The target is a THAP4-like heme-binding beta-barrel domain-containing protein from Pterygota, the winged insects, and the binder is a nanobody (VHH).

Target sequence, possibly one domain of a larger protein: MSIPKELEGKVVSENEAVKPLSWLVGRWRSETGRGSFPTIPTFEFAEELEFFVLGQQPLLNYTAFSFKPGPDVPMHCEKGFLRIKPGTNSLSFMVAHNLGLTVLEEGEVHGNEINLESKNIGRMSFAKDPAVTKLTRQLKLNGDVLEQIVHMETTNTPLTEHLVTKYRKI

Starting nanobody: QLQLVESGGGLVQAGGSLRLSCTASGSNYYMGWFRQGPGKEREFVASISDSGDSTYYVDSVKGRFTISRDNAKNTLYLQMNSLKSEDTAVYYCAAAADLRFAQYDHWGKGTRVTVSS

This is the structural model for those sequences.
């Protein structure tokens, strides 16, 4: 994600308020993303995530881009903010998805593991069926590998694993 | 805009076979079949990847139904064997460019299958 040139010197490695999240700061790349769900075939994707600190607010900026090789493959994009309540392990993750969803996720960080679940899901009025009704997200760093697991519930399928992705820092 | 046109529905006796077709006006889509029986909600039947290499079926049709595609003709098929009365439904072709969050963007108008005993 690019930022205005005037702000490039204000990107910092961390600030005190986000110290419990310092292990997540950086750019992460996977070639091994896998998606599944009872109503779709399995699929694969590559993905880049970025978390960075800009200024002194108690949050990380977030972007993600997913793609398949080839010029015609659609790209999923997420943008948001991972906010921590200073002095606690409590998190709020506010994410917009280019598929027409906004999701407020809440949960906690413990060590190098984050567990979040959706509290509110906004859907554009022409969003596609079936509707997403719940998302959960786990991020865990083991050694140099960040793993993300997303579970999803829709109007016709109970909460089920949907996305599994392993990243390395780049 | 993608158009999907189903064909091949009809009346068939239990134990019989039927093949549905769905012609798409474009390529590079994940595709699937859904059905809606009398008084029931629309349910998933089968899906296939854009290349055709990966397929998935609802348990009630495994071993009896086969999904396939001919990408040169932009056509999706559903071979339905050993048909049962509970297979009676309007069958819908569906397509998506992106399977994240399991959303299907495009739907056909459906073709009716009636299985008589």
């Amino acid at each position: 994600m690019s930022i205005p040139k005037e702000l490039e010197g204000k990107v910092v490695s961390e600030n005190e308020a986000v110290k419990p999240l310092s292990w997540l700061v950086g750019r992460w790349r996977s070639e091994t993303g896998r998606g599944s769900f009872p109503t779709i075939p399995t699929f694969e994707f590559a993905e880049e995530l970025e978390f960075f600190v800009l200024g002194q607010q108690p949050l990380l900026n977030y972007t993600a881009f997913s793609f398949k090789p080839g010029p015609d493959v659609p790209m999923h994009c997420e943008k948001g903010f991972l906010r921590i309540k200073p002095g606690t392990n409590s998190l709020s993750f506010m994410v917009a998805h280019n598929l027409g969803l906004t999701v407020l996720e809440e949960g906690e960080v413990h060590g190098n593991e984050i567990n979040l679940e959706s509290k509110n899901i906004g859907r554009m009025s022409f969003a596609k069926d079936p509707a997403v009704t719940k998302l959960t997200r786990q991020l865990k760093l083991n050694g140099d590998v960040l793993e993300q697991i997303v579970h999803m519930e829709t109007t016709n399928t109970p909460l089920t694993e949907h996305l599994v992705t392993k990243y390395r820092k780049i | 805009q993608l158009q999907l046109v189903e064909s091949g529905g009809g009346l068939v006796q239990a134990g019989g076979s039927l093949r549905l077709s769905c012609t798409a006006s474009g390529s590079n889509y994940y595709m699937g079949w859904f059905r809606q029986g009398p008084g029931k909600e629309r349910e998933f039947v089968a899906s296939i990847s854009d290349s055709g290499d990966s397929t998935y079926y609802v348990d009630s049709v495994k071993g009896r139904f086969t999904i396939s595609r001919d990408n040169a003709k932009n056509t999706l098929y559903l071979q339905m064997n050993s048909l049962k009365s509970e297979d009676t439904a309007v069958y819908y072709c569906a397509a998506a460019a992106d399977l994240r969050f399991a959303q299907y963007d495009h739907w056909g108008k459906g073709t009716r299958v009636t299985v008589s005993s």

The site spans target strands carrying F43, F45, H76, E78, H97, M152 and H162, along with loops that include F37 to T42 and K128 to P130. Numbering is sequential along each chain and follows no antibody scheme.

Each trial mutates the incumbent, the best design so far, and only improvements are carried forward. All structures and outcomes here are computed and would need testing at the bench.

## Trial 1: D98M

What would you expect D98M to do to binding strength, if anything?

Result: Probably nothing. The aspartate only grazes target H76 and L99, while methionine rests against target F43, F45, S66 and F67. However, binder residues 100, 102 and 104 each give up some packing, which may cancel the gain. D98 stays.

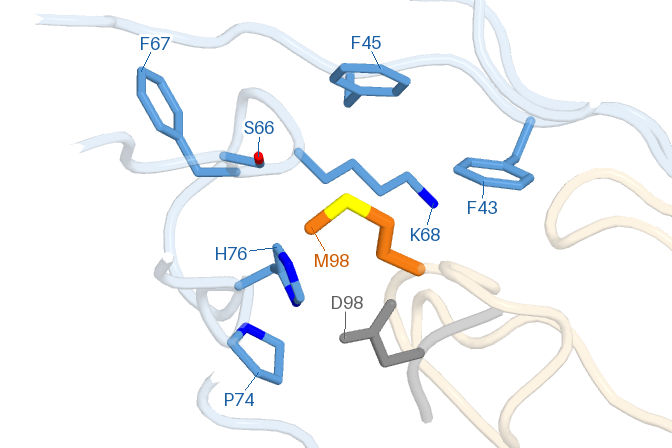
D98M, with the old side chain in gray, the new one in orange, and target residues including F43, F45, S66 and F67 in blue. Here and below, any dashes link polar atoms that lie close in one sampled model; the description keeps to bonds found in a majority of the models.

## Trial 2: R100I/F101Y/A102G

Is R100I/F101Y/A102G an improvement over the incumbent?

Result: No, it is predicted to be a large step backward. In the incumbent, R100 forms a salt bridge with target E47, F101 nestles among target H97, L99, L135 and M152, and A102 touches target F37. The variant cannot be placed reliably on the target, and no single mutation can be blamed.

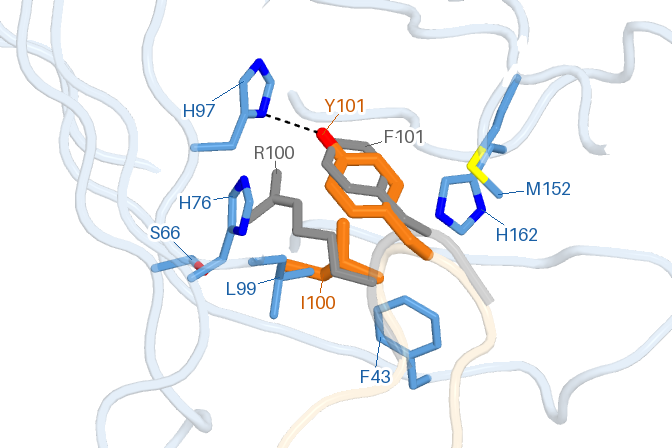
R100I and F101Y with target F43, H76, H97, M152 and H162.

## Trial 3: Y104D

Should we expect Y104D to boost binding?

Result: No, expect a decline. The tyrosine lies against target I40 and hydrogen bonds to the backbone of target T39. With aspartate, no convincing binding arrangement emerges. A short, charged side chain is plausibly a poor substitute for a broad ring beside this loop.

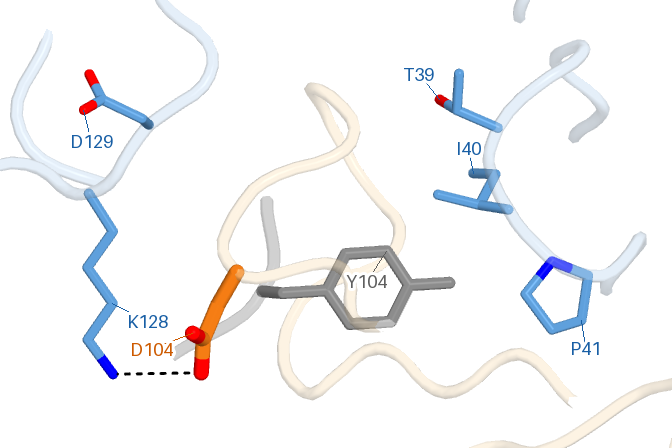
Y104D with target T39, I40, P41, K128 and D129.

## Trial 4: S54N/D98Q/A102W

What is S54N/D98Q/A102W likely to do to binding?

Result: Probably weaken it. Binder S54 and D98 make only glancing contact with the target, and A102 sits against target F37. Tryptophan may be too bulky for the alanine's place, but the variant's position is uncertain and the three effects cannot be separated.

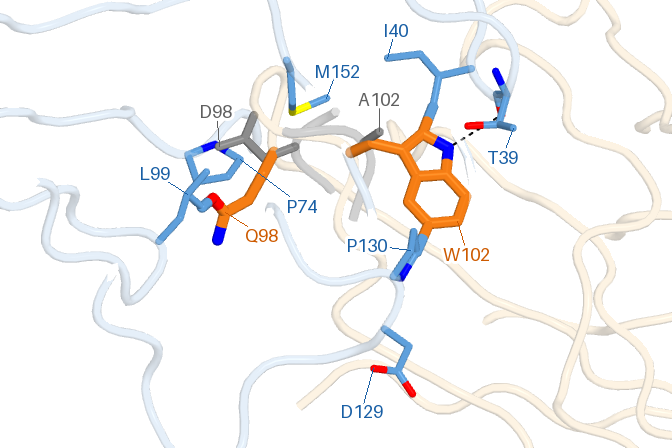
A102W and D98Q with target T39, I40, P74, D129 and M152.

## Trial 5: Q103H

Does Q103H improve on the incumbent?

Result: Yes, it is a predicted improvement. Glutamine leans on target K128, whereas histidine lies against target L99 and D129 and hydrogen bonds to D129. Its ring offers both a flat surface and polar nitrogens, which seems to suit this mixed patch.

Elsewhere, binder F34 meets target P130, the backbone of binder Y104 bonds to target D129, and binder S47 bonds to the backbone of target T39. Some packing is lost at binder positions 101, 102 and 104. Q103H is carried forward.

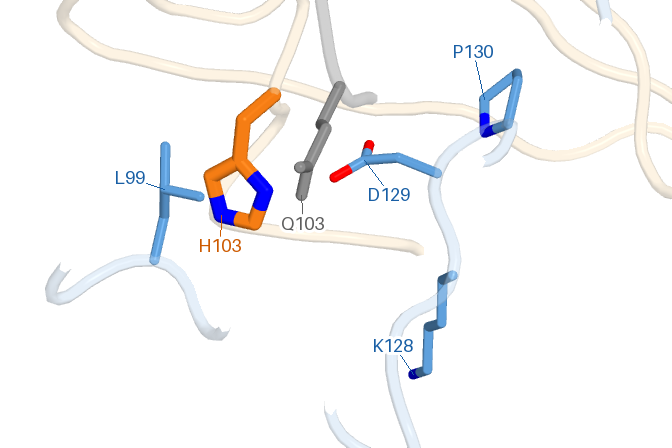
Q103H with target L99, K128, D129 and P130.

## Trial 6: Y104N

Is Y104N likely to strengthen binding?

Result: No, a decline is expected. The backbone of binder Y104 hydrogen bonds to target D129, but asparagine merely brushes target K128. Binder H103 also lets go of target D129, and binder F34 of target P130. The large ring may hold the binder's loop where these contacts can form.

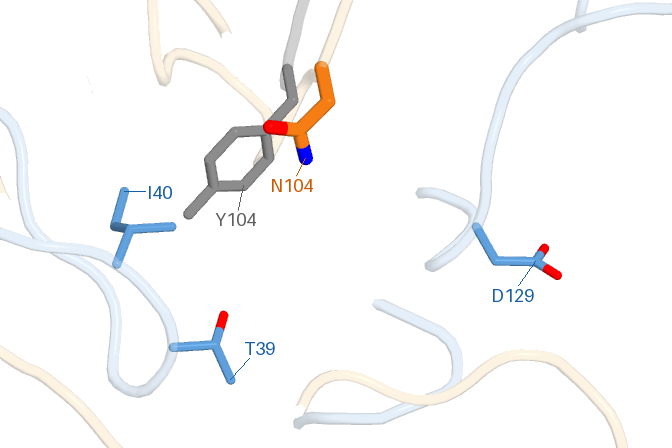
Y104N with target T39, I40 and D129.

## Trial 7: D98N

How would you expect D98N to change binding, if at all?

Result: Probably not at all. In this incumbent the aspartate rests on target F43 and M75, while asparagine only skims target F43 and P74. Binder A97 picks up contact with target P74. The negative charge appears dispensable, but removing it brings no predicted benefit, so D98 remains.

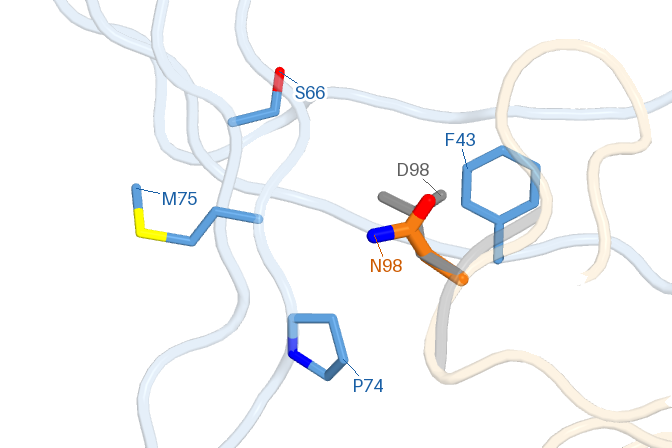
D98N with target F43, S66, P74 and M75.

## Trial 8: R100I

Is R100I a step up from the incumbent?

Result: No, it is a predicted step backward. Arginine packs against target F45, H76 and L163 and forms salt bridges with target E47 and E78. Isoleucine contacts target F43, H76 and L163, and its backbone bonds to target H162, but the salt bridges are gone. A branched hydrocarbon may be a poor match for this partly polar pocket.

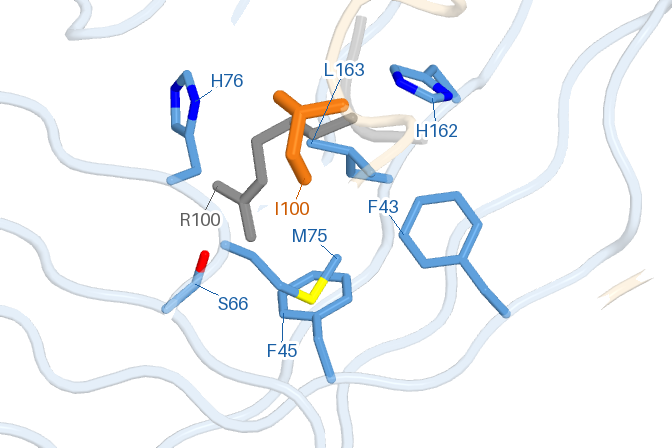
R100I with target F43, F45, H76, H162 and L163.

## Trial 9: A97T

Should we expect a boost from A97T?

Result: No, expect no change. Alanine is at the edge of contact with target K68 and M75, and threonine is similarly loose beside target K68 and P74. Neither appears to engage the target enough to matter, and A97 stays.

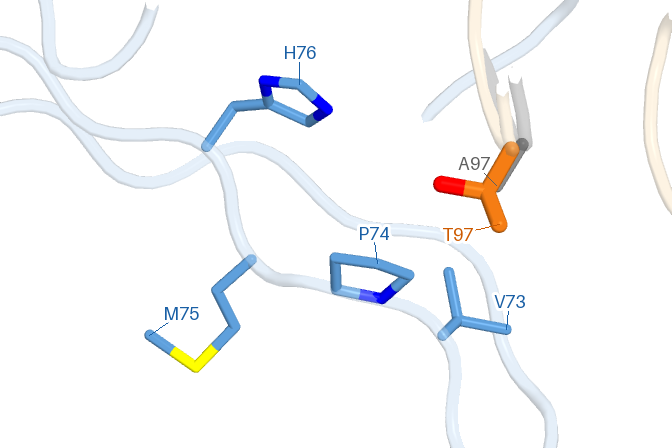
A97T with target V73, P74, M75 and H76.

## Trial 10: I48F

What might I48F do to the strength of binding?

Result: Probably weaken it. Isoleucine hardly reaches target P41, and phenylalanine makes no consistent target contact. Yet binder S49 loses its contact with target P41, and binder F34 with target P130. The effect may be indirect, with the larger ring disturbing the nanobody's own shape.

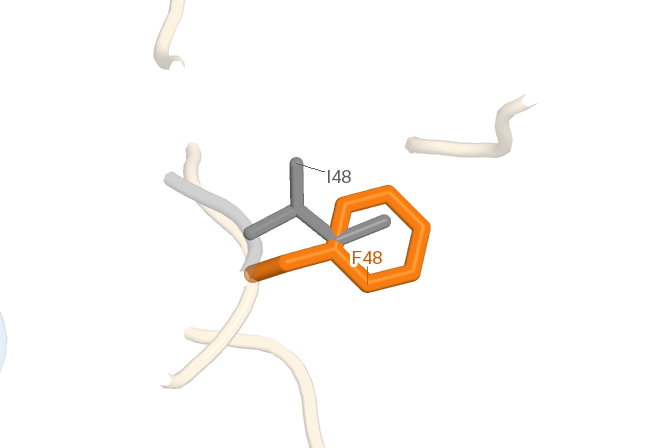
I48F, with the old binder laid onto the new pose and no target residue close enough to draw.

## Trial 11: R100W

Is the R100W variant better than the incumbent?

Result: No, it is predicted to be on par. Tryptophan gives up the salt bridges to target E47 and E78 but spreads across target F43, F45, S66, M75, H76 and L163. It hydrogen bonds to target H76 and, through its backbone, to target H162. A flat ring with a polar group seems to repay the lost charge in a way isoleucine does not. The incumbent stands.

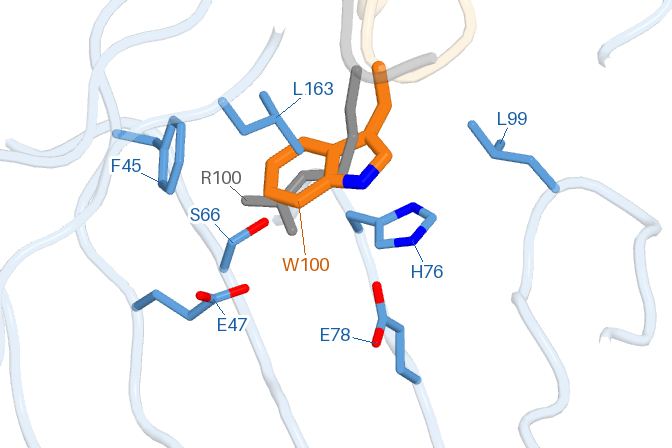
R100W with target F45, E47, H76, E78 and L163.

## Trial 12: Y30G/I48V/A102L

Should Y30G/I48V/A102L be expected to boost binding?

Result: No, expect a decline. Leucine at 102 turns alanine's light touches into packing against target F37, I40, P130, M152 and T154. Glycine at 30, however, surrenders the tyrosine's packing against target P41 and F43, and binder S49 and Y56 also slip off target P41. Valine at 48 remains peripheral. The losses may outweigh the leucine's gains, though no mutation is isolated here.

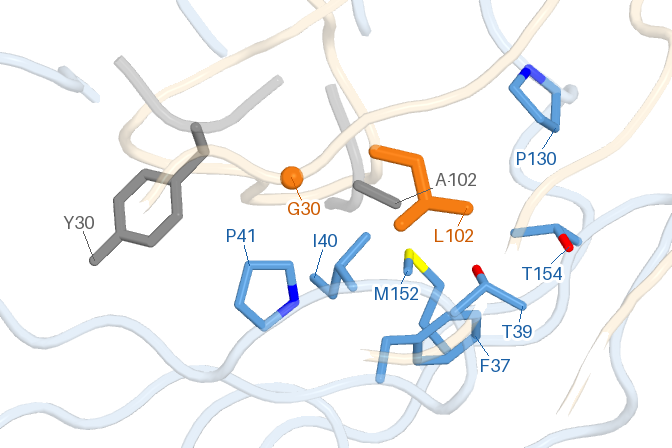
A102L and Y30G with target F37, I40, P41, P130 and M152.

## Trial 13: Y104K

What effect on binding would you expect from Y104K?

Result: Probably a large weakening. The incumbent's Y104 bonds through its backbone to target D129, but the lysine variant has no dependable placement from which to read contacts. With aspartate and asparagine also faring poorly, the missing ring is a likelier common cause than any particular charge.

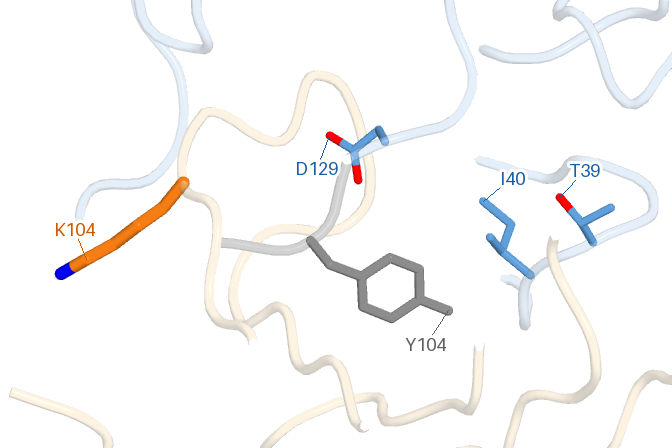
Y104K, with the variant laid onto the earlier design's pose, beside target T39, I40 and D129.

## Trial 14: F101L

Is F101L an improvement for binding this target?

Result: No, the prediction is a step backward. Phenylalanine fills a largely hydrophobic pocket lined by target H97, L99, L101, L135, M152 and H162. The binder's new leucine reaches only target L99, L101 and V132, and the backbone hydrogen bond to target H162 disappears. Hydrophobic character alone seems insufficient without the ring's size and shape.

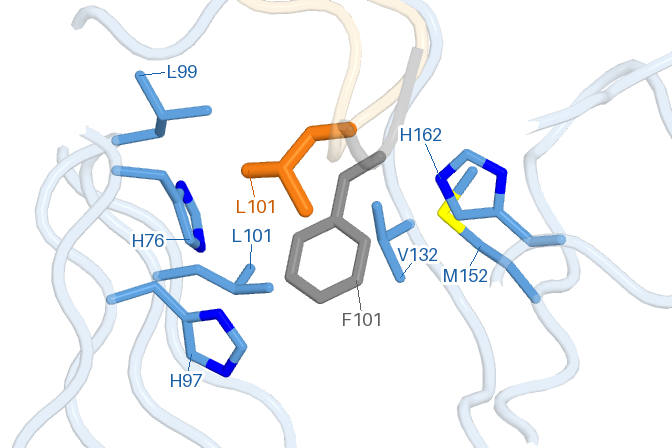
F101L with target H97, L99, L101, V132, M152 and H162.

## Trial 15: L99T

Can we expect L99T to tighten binding?

Result: No, a decline is likely. The binder's leucine covers target I40, P41 and F43, of which threonine keeps only I40. A shorter, more polar side chain probably leaves this hydrophobic patch poorly covered.

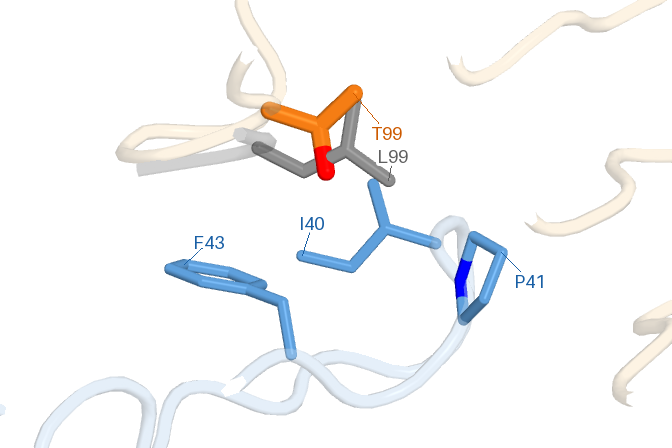
L99T with target I40, P41 and F43.

## Trial 16: R100H

What would you expect R100H to do to binding, if anything?

Result: Probably strengthen it, by a wide margin. Histidine loses the salt bridges but keeps arginine's packing against target F45, H76 and L163. It adds contact with target M75 and a backbone hydrogen bond to target H162. Binder Y30 moves from target P41 to target K68 and M75.

Isoleucine and tryptophan make that backbone bond too, so it cannot explain the gain alone. A compact, polar ring may fit the pocket better than either, although the contacts do not fully account for the size of the effect. R100H joins Q103H in the incumbent.

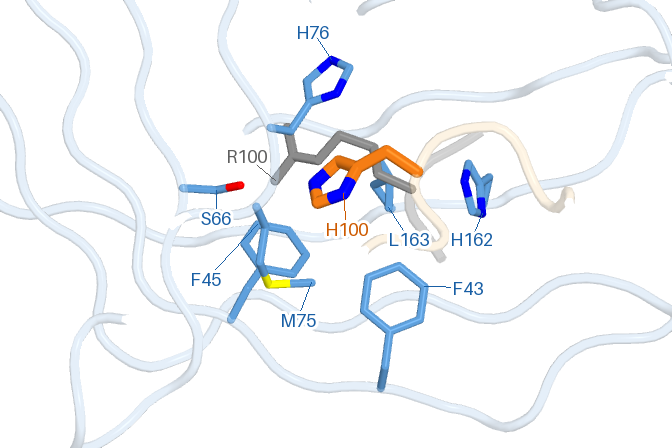
R100H with target F45, M75, H76, H162 and L163.

## Trial 17: A97K/F101Y/Y104W

Is A97K/F101Y/Y104W an improvement over the incumbent?

Result: Yes, an improvement is predicted. Like the phenylalanine before it, binder Y101 lies against target H76, H97 and L99. It trades target L101 and V132 for target L135, V150, M152 and L163, and hydrogen bonds to target E78, a natural partner for its hydroxyl.

Binder W104 keeps the tyrosine's contact with target I40, while a bond to the backbone of target T39 gives way to one from its own backbone to target D129. Binder K97, like alanine, only grazes target K68.

The whole binder also shifts, so credit belongs to the combination, and all three mutations are kept. F101Y appears in trial 2's losing combination as well, a reminder that a poor group result need not rule out each member.

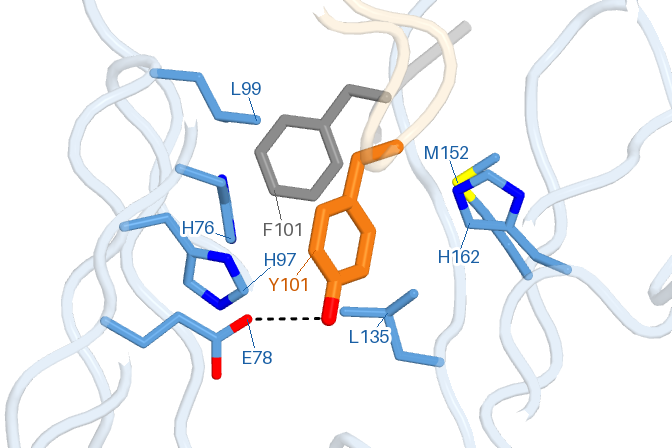
F101Y with target H76, E78, H97, L135, M152 and H162.

## The final design

The best design carries A97K/R100H/F101Y/Q103H/Y104W and is predicted to bind far better than the starting nanobody.

Final sequence: QLQLVESGGGLVQAGGSLRLSCTASGSNYYMGWFRQGPGKEREFVASISDSGDSTYYVDSVKGRFTISRDNAKNTLYLQMNSLKSEDTAVYYCAAAKDLHYAHWDHWGKGTRVTVSS

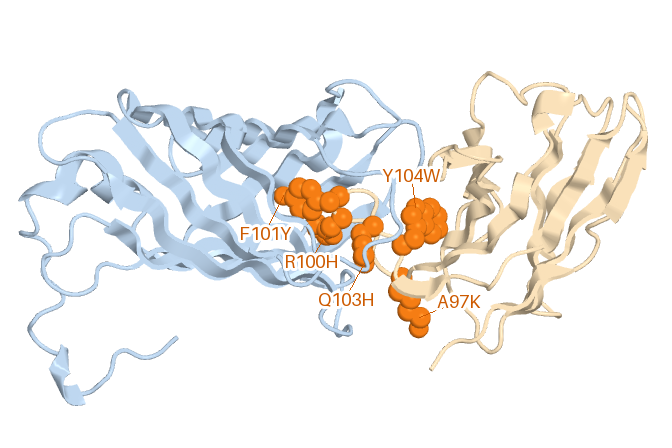
The final complex, with the target in pale blue, the binder in pale orange, and side chains that differ from the start as orange spheres.

## What this target wants

The predictions favor an interface built on binder residues 99 to 104. At 99, they prefer leucine over threonine for covering target I40, P41 and F43. At 100, the compact, polar ring of histidine does best beside target F45 and H76, with arginine and tryptophan behind it and isoleucine last. Position 101 favors an aromatic ring, and tyrosine can also bond to target E78, though its benefit is seen only in combination.

Histidine at 103 links target L99 and D129. Position 104 favors a large aromatic residue near target I40, with its backbone bonded to target D129. Around this core, binder Y30, S49 and Y56 rest on target P41, and binder F34 on target P130. Binder positions 97 and 98 tolerate the single mutations tried without benefit.

The predictions argue against aspartate, asparagine or lysine at 104, leucine at 101, and phenylalanine at 48. Changes at 30, 54 and 102 occur only in losing combinations, so their individual effects remain open.